The surface covered by this nanobody on EndoA, an endoribonuclease from an unclassified Clostridium, was a largely hydrophobic patch of strands bordered by polar loops. All structures and binding outcomes described here came from computation, and none was measured.

Target sequence: MKKEKYEIGDIVFVSKYKYENGEDGNNHLFVIISNDNEYIPIEYFGMIVSSQIKKAKYKSNVKIIKNNENGLHQDSIVKCDYIYKFPSKNIVMKIGRVDIDDYLKFIEIYNKFLEKVNEKITEKINL

Starting nanobody, numbered sequentially rather than by an antibody scheme: EVQLVESGGGLVQPGGSLRLSCAASGRTESISYAGWFRQAPGKGRELVASINMDSPLTYYPDSVEGRFTISRDNAKRMVYLQMNSLRAEDTAVYYCAALTLSEGGEWFLYWGQGTQVTVSS

Backbone model:
């Protein structure tokens, strides 16, 4: 039986998937952040990699420079404000892999974004 | 638009070799990544090899690592799959695929029609 396993930090191309909010997904590149912890994962979790480099001005977006390890066609951004779930069957190919320093930065920014959201919710409850 | 045409499939004995070719036409300059996939009867389509069109980066699943080699010739608009030490379980229809990025930042995936590879004594 063939073993298909992707690791944290892999950049993958995912075809046509549905977001958990019910919206139809387009083709995207993702950086894998985690999986479903099964022996053979059937679901992965990732952040969008986008070629829209001008959006690096947003605080939750991290610029990443193309190199031979990450395999990116051009300099890109990683959108660290949301982690998407997608089935392993929709992963079409592996593009490359981000280094550990980039991965840690993505997680740091995601956690900081969550802190801001939680602060906003707390303020509304105390009204 | 990109069109892909595979060739080189056929019948081969176990332990044998085949070389598949994928000829790309149309707007081939937009191809960023290419790959070979296979589909055996009653199974889903699975990645066999992928290649970056701008660097030597390649990827293989464990089932073919060390036996299959993907390569490209950008000047001839060709992607190849060299298959060595073939086994019966390699029997499948093999498809070439190309991944393109549009000016608007959208990814498109193109497929060929496939070529049959049969490994049998």
């Amino acid at each position: 039986m063939k073993k298909e396993k992707y690791e944290i930090g892999d950049i993958v191309f995912v075809s046509k998937y549905k977001y958990e909010n019910g919206e139809d997904g387009n083709n995207h590149l993702f950086v894998i952040i985690s999986n479903d912890n099964e022996y053979i994962p059937i679901e992965y979790f990732g952040m969008i990699v986008s070629s829209q480099i001008k959006k690096a001005k947003y605080k939750s977006n991290v610029k990443i420079i193309k190199n031979n390890e990450n395999g990116l066609h051009q300099d890109s951004i990683v959108k660290c404000d949301y982690i998407y779930k997608f089935p392993s069957k929709n992963i079409v190919m592996k593009i490359g892999r981000v280094d550990i320093d980039d991965y840690l930065k993505f997680i740091e920014i995601y956690n900081k974004f969550l802190e801001k959201v939680n602060e906003k919710i707390t303020e509304k409850i105390n009204l | 638009e990109v069109q892909l045409v595979e060739s080189g499939g056929g019948l081969v004995q176990p332990g044998g070799s085949l070389r598949l070719s994928c000829a790309a036409s149309g707007r081939t300059e937009s191809i960023s990544y290419a790959g070979w996939f296979r589909q055996a009867p009653g199974k889903g389509r699975e990645l066999v090899a992928s290649i970056n069109m701008d660097s030597p980066l390649t990827y293989y699943p464990d089932s073919v690592e060390g036996r299959f080699t993907i390569s490209r010739d950008n000047a001839k608009r060709m992607v190849y799959l060299q298959m060595n030490s073939l086994r019966a379980e390699d029997t499948a229809v093999y498809y070439c695929a190309a991944l393109t990025l549009s000016e608007g930042g959208e990814w498109f995936l193109y497929w060929g029609q496939g070529t049959q590879v049969t490994v049998s004594s």

In the starting design, which was the first incumbent, framework residues F37 and L47 lay over target V92 and M93. CDR1 and CDR2 met the target loop at G71 and H73 and the strand around I95, while CDR3 covered target F13 and L29.

The first mutant was D54E+L109D. In CDR2, D54 had hydrogen-bonded to target H73, and in CDR3, L109 had rested on target F13 and V92. Predicted binding was much weaker. No reliable pose emerged, but burying a carboxylate against two hydrophobic side chains was a plausible cost.

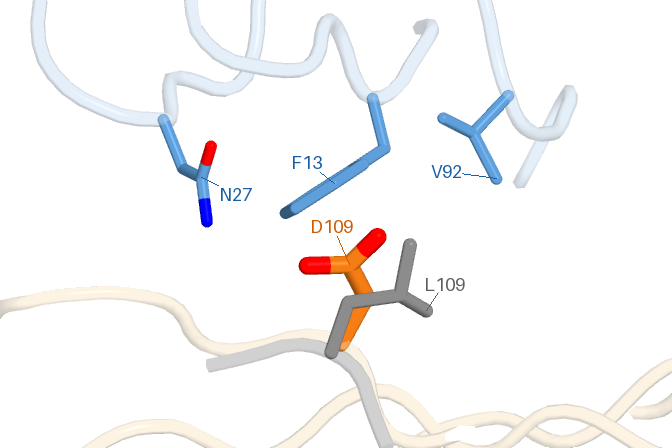
L109D near target F13, N27 and V92, with the old side chain gray, the new one orange and target residues blue. The close-ups each come from a single predicted structure, whose polar contacts are dashed; the text goes by what most predictions agree on, which may be fewer bonds.

Y33R+Y59G replaced two tyrosines: Y33 in CDR1 had bonded to the target backbone at G71 and H73 and touched I95, while Y59 in CDR2 had lain along target K94 to G96. The predicted loss was large. R33 reached target M93 and bonded to the backbone of K94 and I95, but G59 made no lasting contact. The new bonds apparently could not repay the loss of the loop bonds and two aromatic faces.

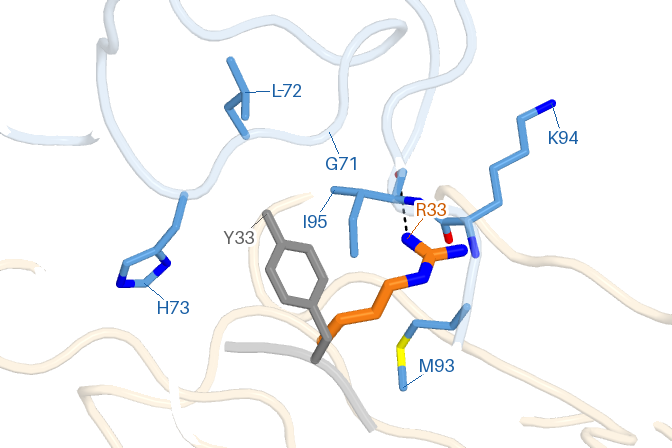
Y33R between target G71 to H73 and M93 to I95.

In D54A+W107Q, the aspartate bonded to target H73 changed along with a CDR3 tryptophan that had covered target F13 and L29, its backbone bonding to N27. This was expected to be a far weaker binder. It could not be placed with confidence, so loss of the broad indole surface was only a likely explanation.

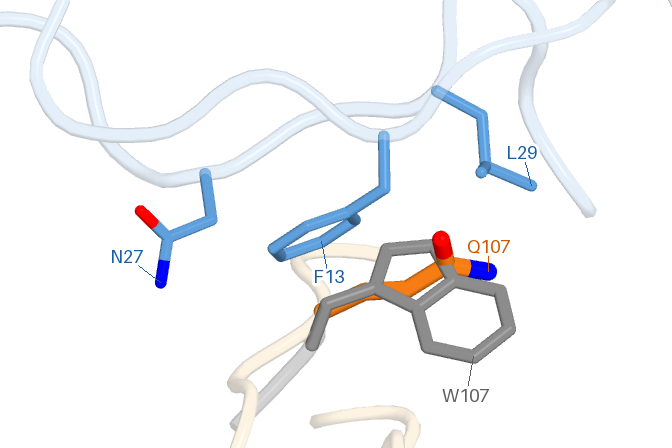
W107Q beside target F13, N27 and L29.

Y33R+S55A paired another exchange of the loop-bonding tyrosine with a change at a CDR2 serine that had grazed target N68. Binding was predicted to be much weaker. A55 settled against N68, and R33 lay on target M93 and I95 without hydrogen bonds. Two losses sharing Y33R suggested that the tyrosine mattered, although neither isolated it.

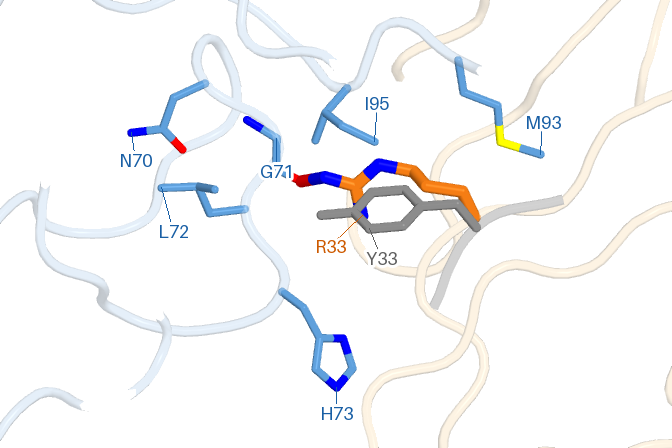
Y33R with target G71, H73, M93 and I95.

Next came N52S+L99T. Binder N52 had bonded to the backbone of target G71, and L99 in CDR3 had touched target F13. The result was a predicted loss. T99 kept F13 and added target M93, but S52 scarcely reached G71, and D54 lost its bond to target H73. Serine may have been too short to hold the loop.

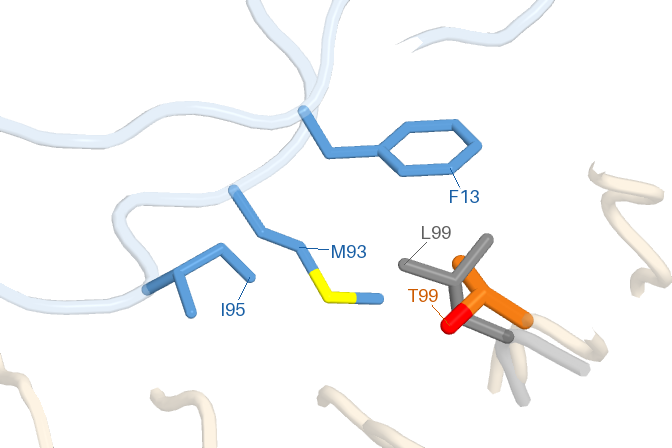
L99T among target F13, M93 and I95.

S32R+G105Y altered a CDR1 serine lying against target H73 and a CDR3 glycine that had only brushed target S51. Predicted binding was stronger, and this mutant became the incumbent. R32 stayed on H73, and Y105 spread over target S51 and Q52. Binder L101 and W107 also met H73, though D54's bond to it disappeared. Filling the space beside the glycine probably helped, but the arginine could have contributed too.

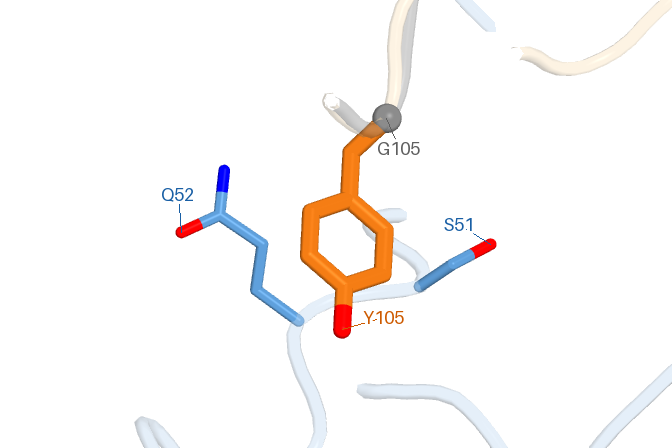
G105Y next to target S51 and Q52.

A97Y+Y105H exchanged that new tyrosine on target S51 and Q52 and enlarged A97, at the base of CDR3, which had skimmed target M93. A large predicted loss followed. With no dependable pose to inspect, crowding at binder position 97 and reduced coverage at 105 both remained conjectures.

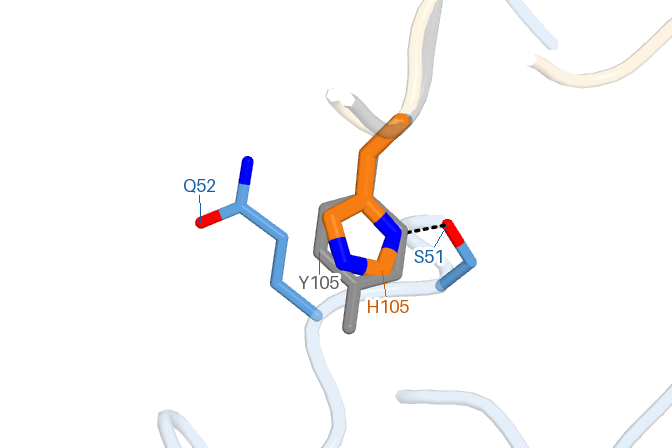
Y105H alongside target S51 and Q52.

S55L+L101Q changed the serine at the edge of target N68 and the CDR3 leucine against target H73. It brought a predicted gain, and both mutations were carried forward. L55 nestled against target N68 and G71, while Q101 hydrogen-bonded to target S51 and H73. The leucine seemed to supply reach and the amide to suit its polar neighbours, though their shares could not be separated.

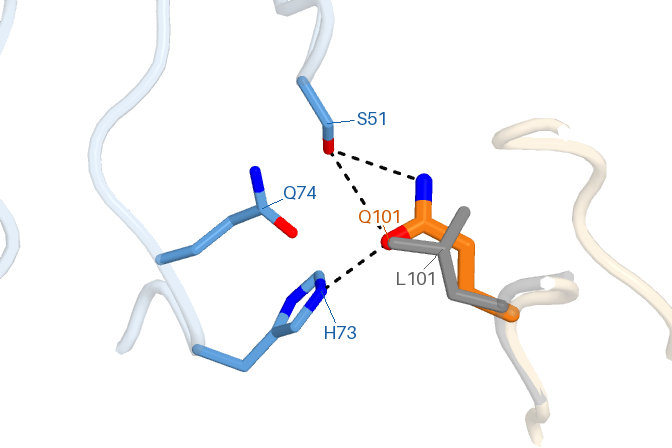
L101Q with target S51, H73 and Q74.

In Y33P+L55F, the tyrosine had been bonding to the backbone of target G71 and H73, and the leucine touching target N68 and G71. Predicted binding fell far below the incumbent's. F55 added target N67, and P33 contacted target M93 and I95, but the tyrosine's bonds were gone and W107 let go of target N27. Proline, lacking a hydroxyl and constraining the backbone, may have shifted the fit.

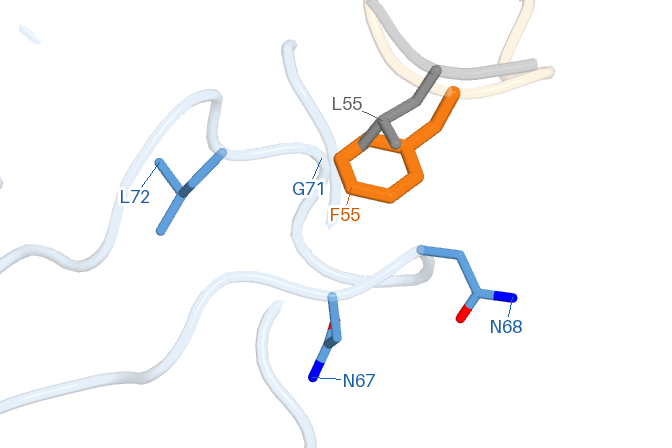
L55F beside target N67, N68, G71 and L72.

L55T+W107L replaced the same leucine on target N68 and G71, together with the tryptophan that now spanned target F13, N27, L29 and H73. This mutant was expected to bind much more weakly. T55 touched only N68, while L107 kept most of the tryptophan's partners, trading H73 for H28. A smaller side chain could presumably touch similar residues without covering them as well.

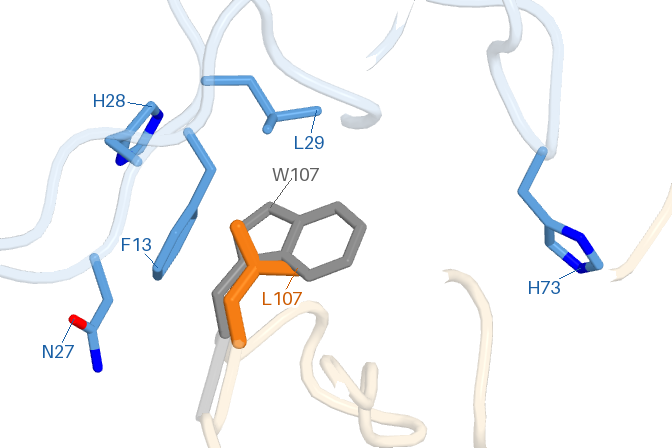
W107L among target F13, N27, H28, L29 and H73.

R32S+L57Y restored serine where R32 had leaned on target H73, and put a ring in CDR2 where L57 had met target N68. The outcome was a large predicted loss. S32 still touched H73, but Y57 lay on target I95 and G96 instead. Binder L47 and S50 lost target M93, and L109 lost target F13, suggesting that the pair unsettled the hydrophobic centre.

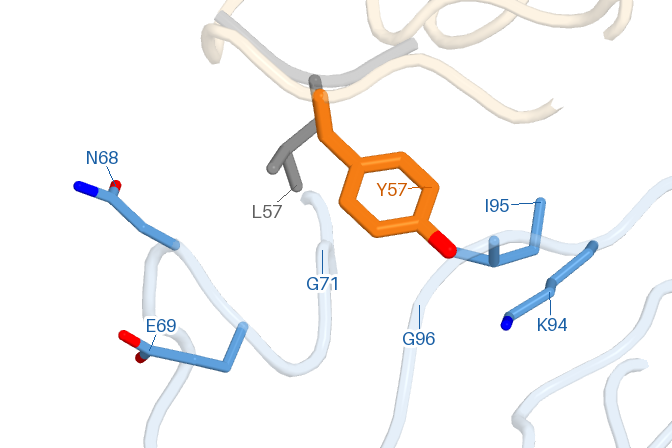
L57Y near target N68, G71, I95 and G96.

L55Y+W107N again altered the leucine at target N68 and G71 and the tryptophan over target F13 and L29. Predicted binding was far weaker. Y55 gained target N67 and a bond to the backbone of L72, but N107 no longer reached target L29 or H73. Every replacement of W107 had accompanied a large predicted loss, which pointed to the indole, although a second mutation was always present.

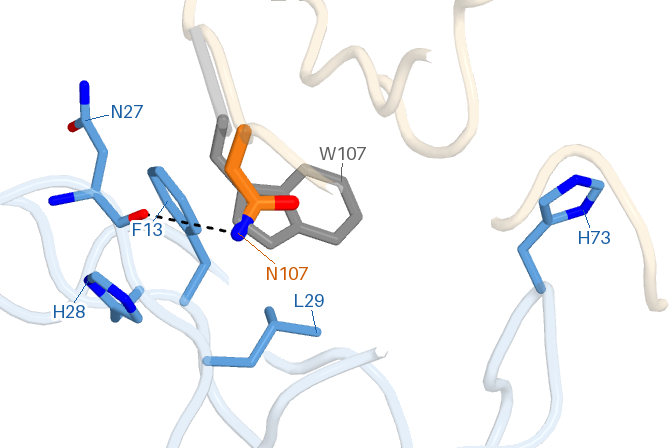
W107N with target F13, N27, L29 and H73.

Y59W+L99D changed the tyrosine lying on target K94 and I95 and the leucine against target F13. A much weaker binder was predicted. No trustworthy pose was found; a charge beside F13 seemed the likelier cause, but the bulkier ring could not be excluded.

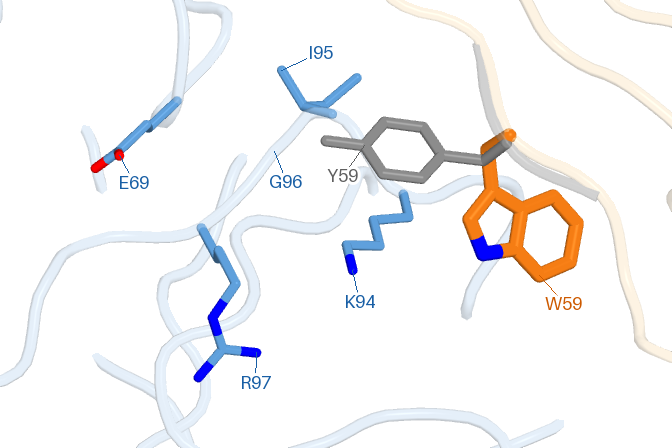
Y59W laid onto the earlier design's pose, near target E69 and K94 to R97.

In D54K+L99V, the aspartate had by now only a glancing contact with target H73, and the leucine still sat on target F13. Predicted binding was stronger, making this the new incumbent. K54 lay against H73 and bonded to its backbone, while V99 touched both F13 and target M93. Binder R32 and N52 gained bonds to H73 as Y33 lost its own. The rearranged network and added hydrophobic contact may have outweighed any repulsion between K54 and nearby target K66.

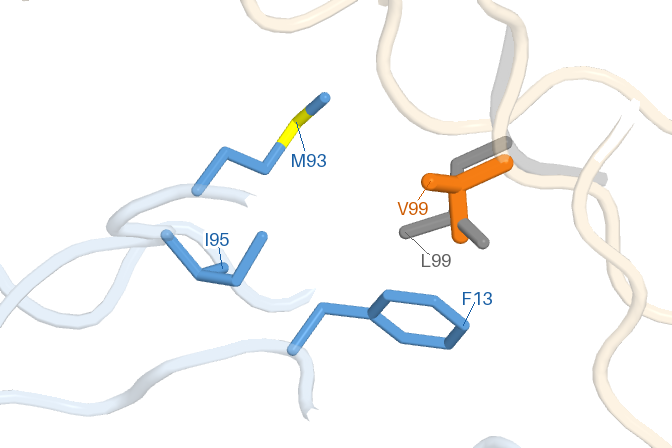
L99V among target F13, M93 and I95.

Y33N+Y105I replaced one tyrosine that had bonded to the backbone of target G71 and touched H73 and I95, and another that had covered target S51 and Q52. This was expected to be a weaker binder. N33 retained only I95, and I105 had no stable partner, so both sites probably benefited from tyrosine's reach.

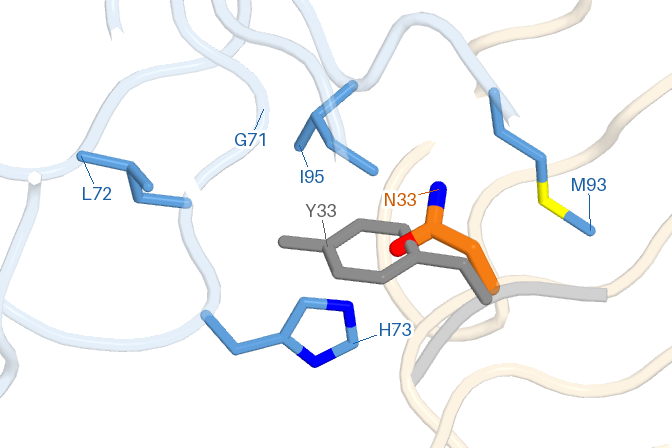
Y33N with target G71, H73, M93 and I95.

The best design overall was S32R+D54K+S55L+L99V+L101Q+G105Y, with predicted binding much stronger than that of the start.

Final sequence: EVQLVESGGGLVQPGGSLRLSCAASGRTESIRYAGWFRQAPGKGRELVASINMKLPLTYYPDSVEGRFTISRDNAKRMVYLQMNSLRAEDTAVYYCAAVTQSEGYEWFLYWGQGTQVTVSS

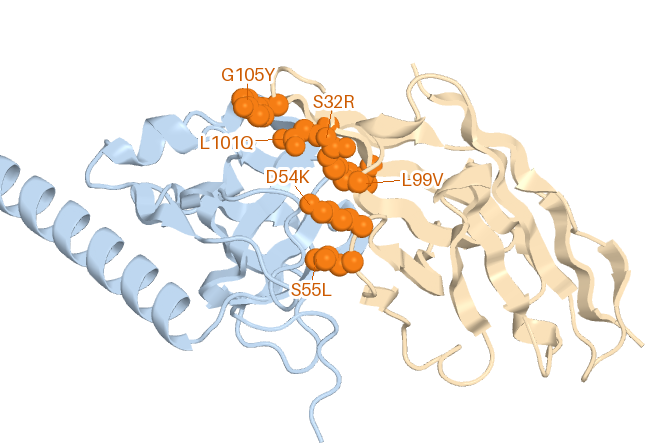
The whole final complex, with the target pale blue, the binder pale orange and side chains that differ from the start as orange spheres.

The predictions favored a binder that covered the target's F13, L29, V92 and M93 with hydrophobic side chains: F37, L47, L109, a compact V99 and the broad W107. They also favored keeping Y33 and Y59 against target I95. Around the target's loops, they preferred hydrogen-bonding groups with enough reach, namely Y33, N52 and K54 at target G71 and H73 and Q101 at target S51 and Q74, supported by packing from binder R32, L55, L57 and Y105. Since all mutations came in pairs, these individual preferences remained inferences. On the same footing, the predictions argued against acids at binder positions 99 and 109, bulky rings at 55, 57 and 97, and smaller replacements for Y33, Y105 or W107.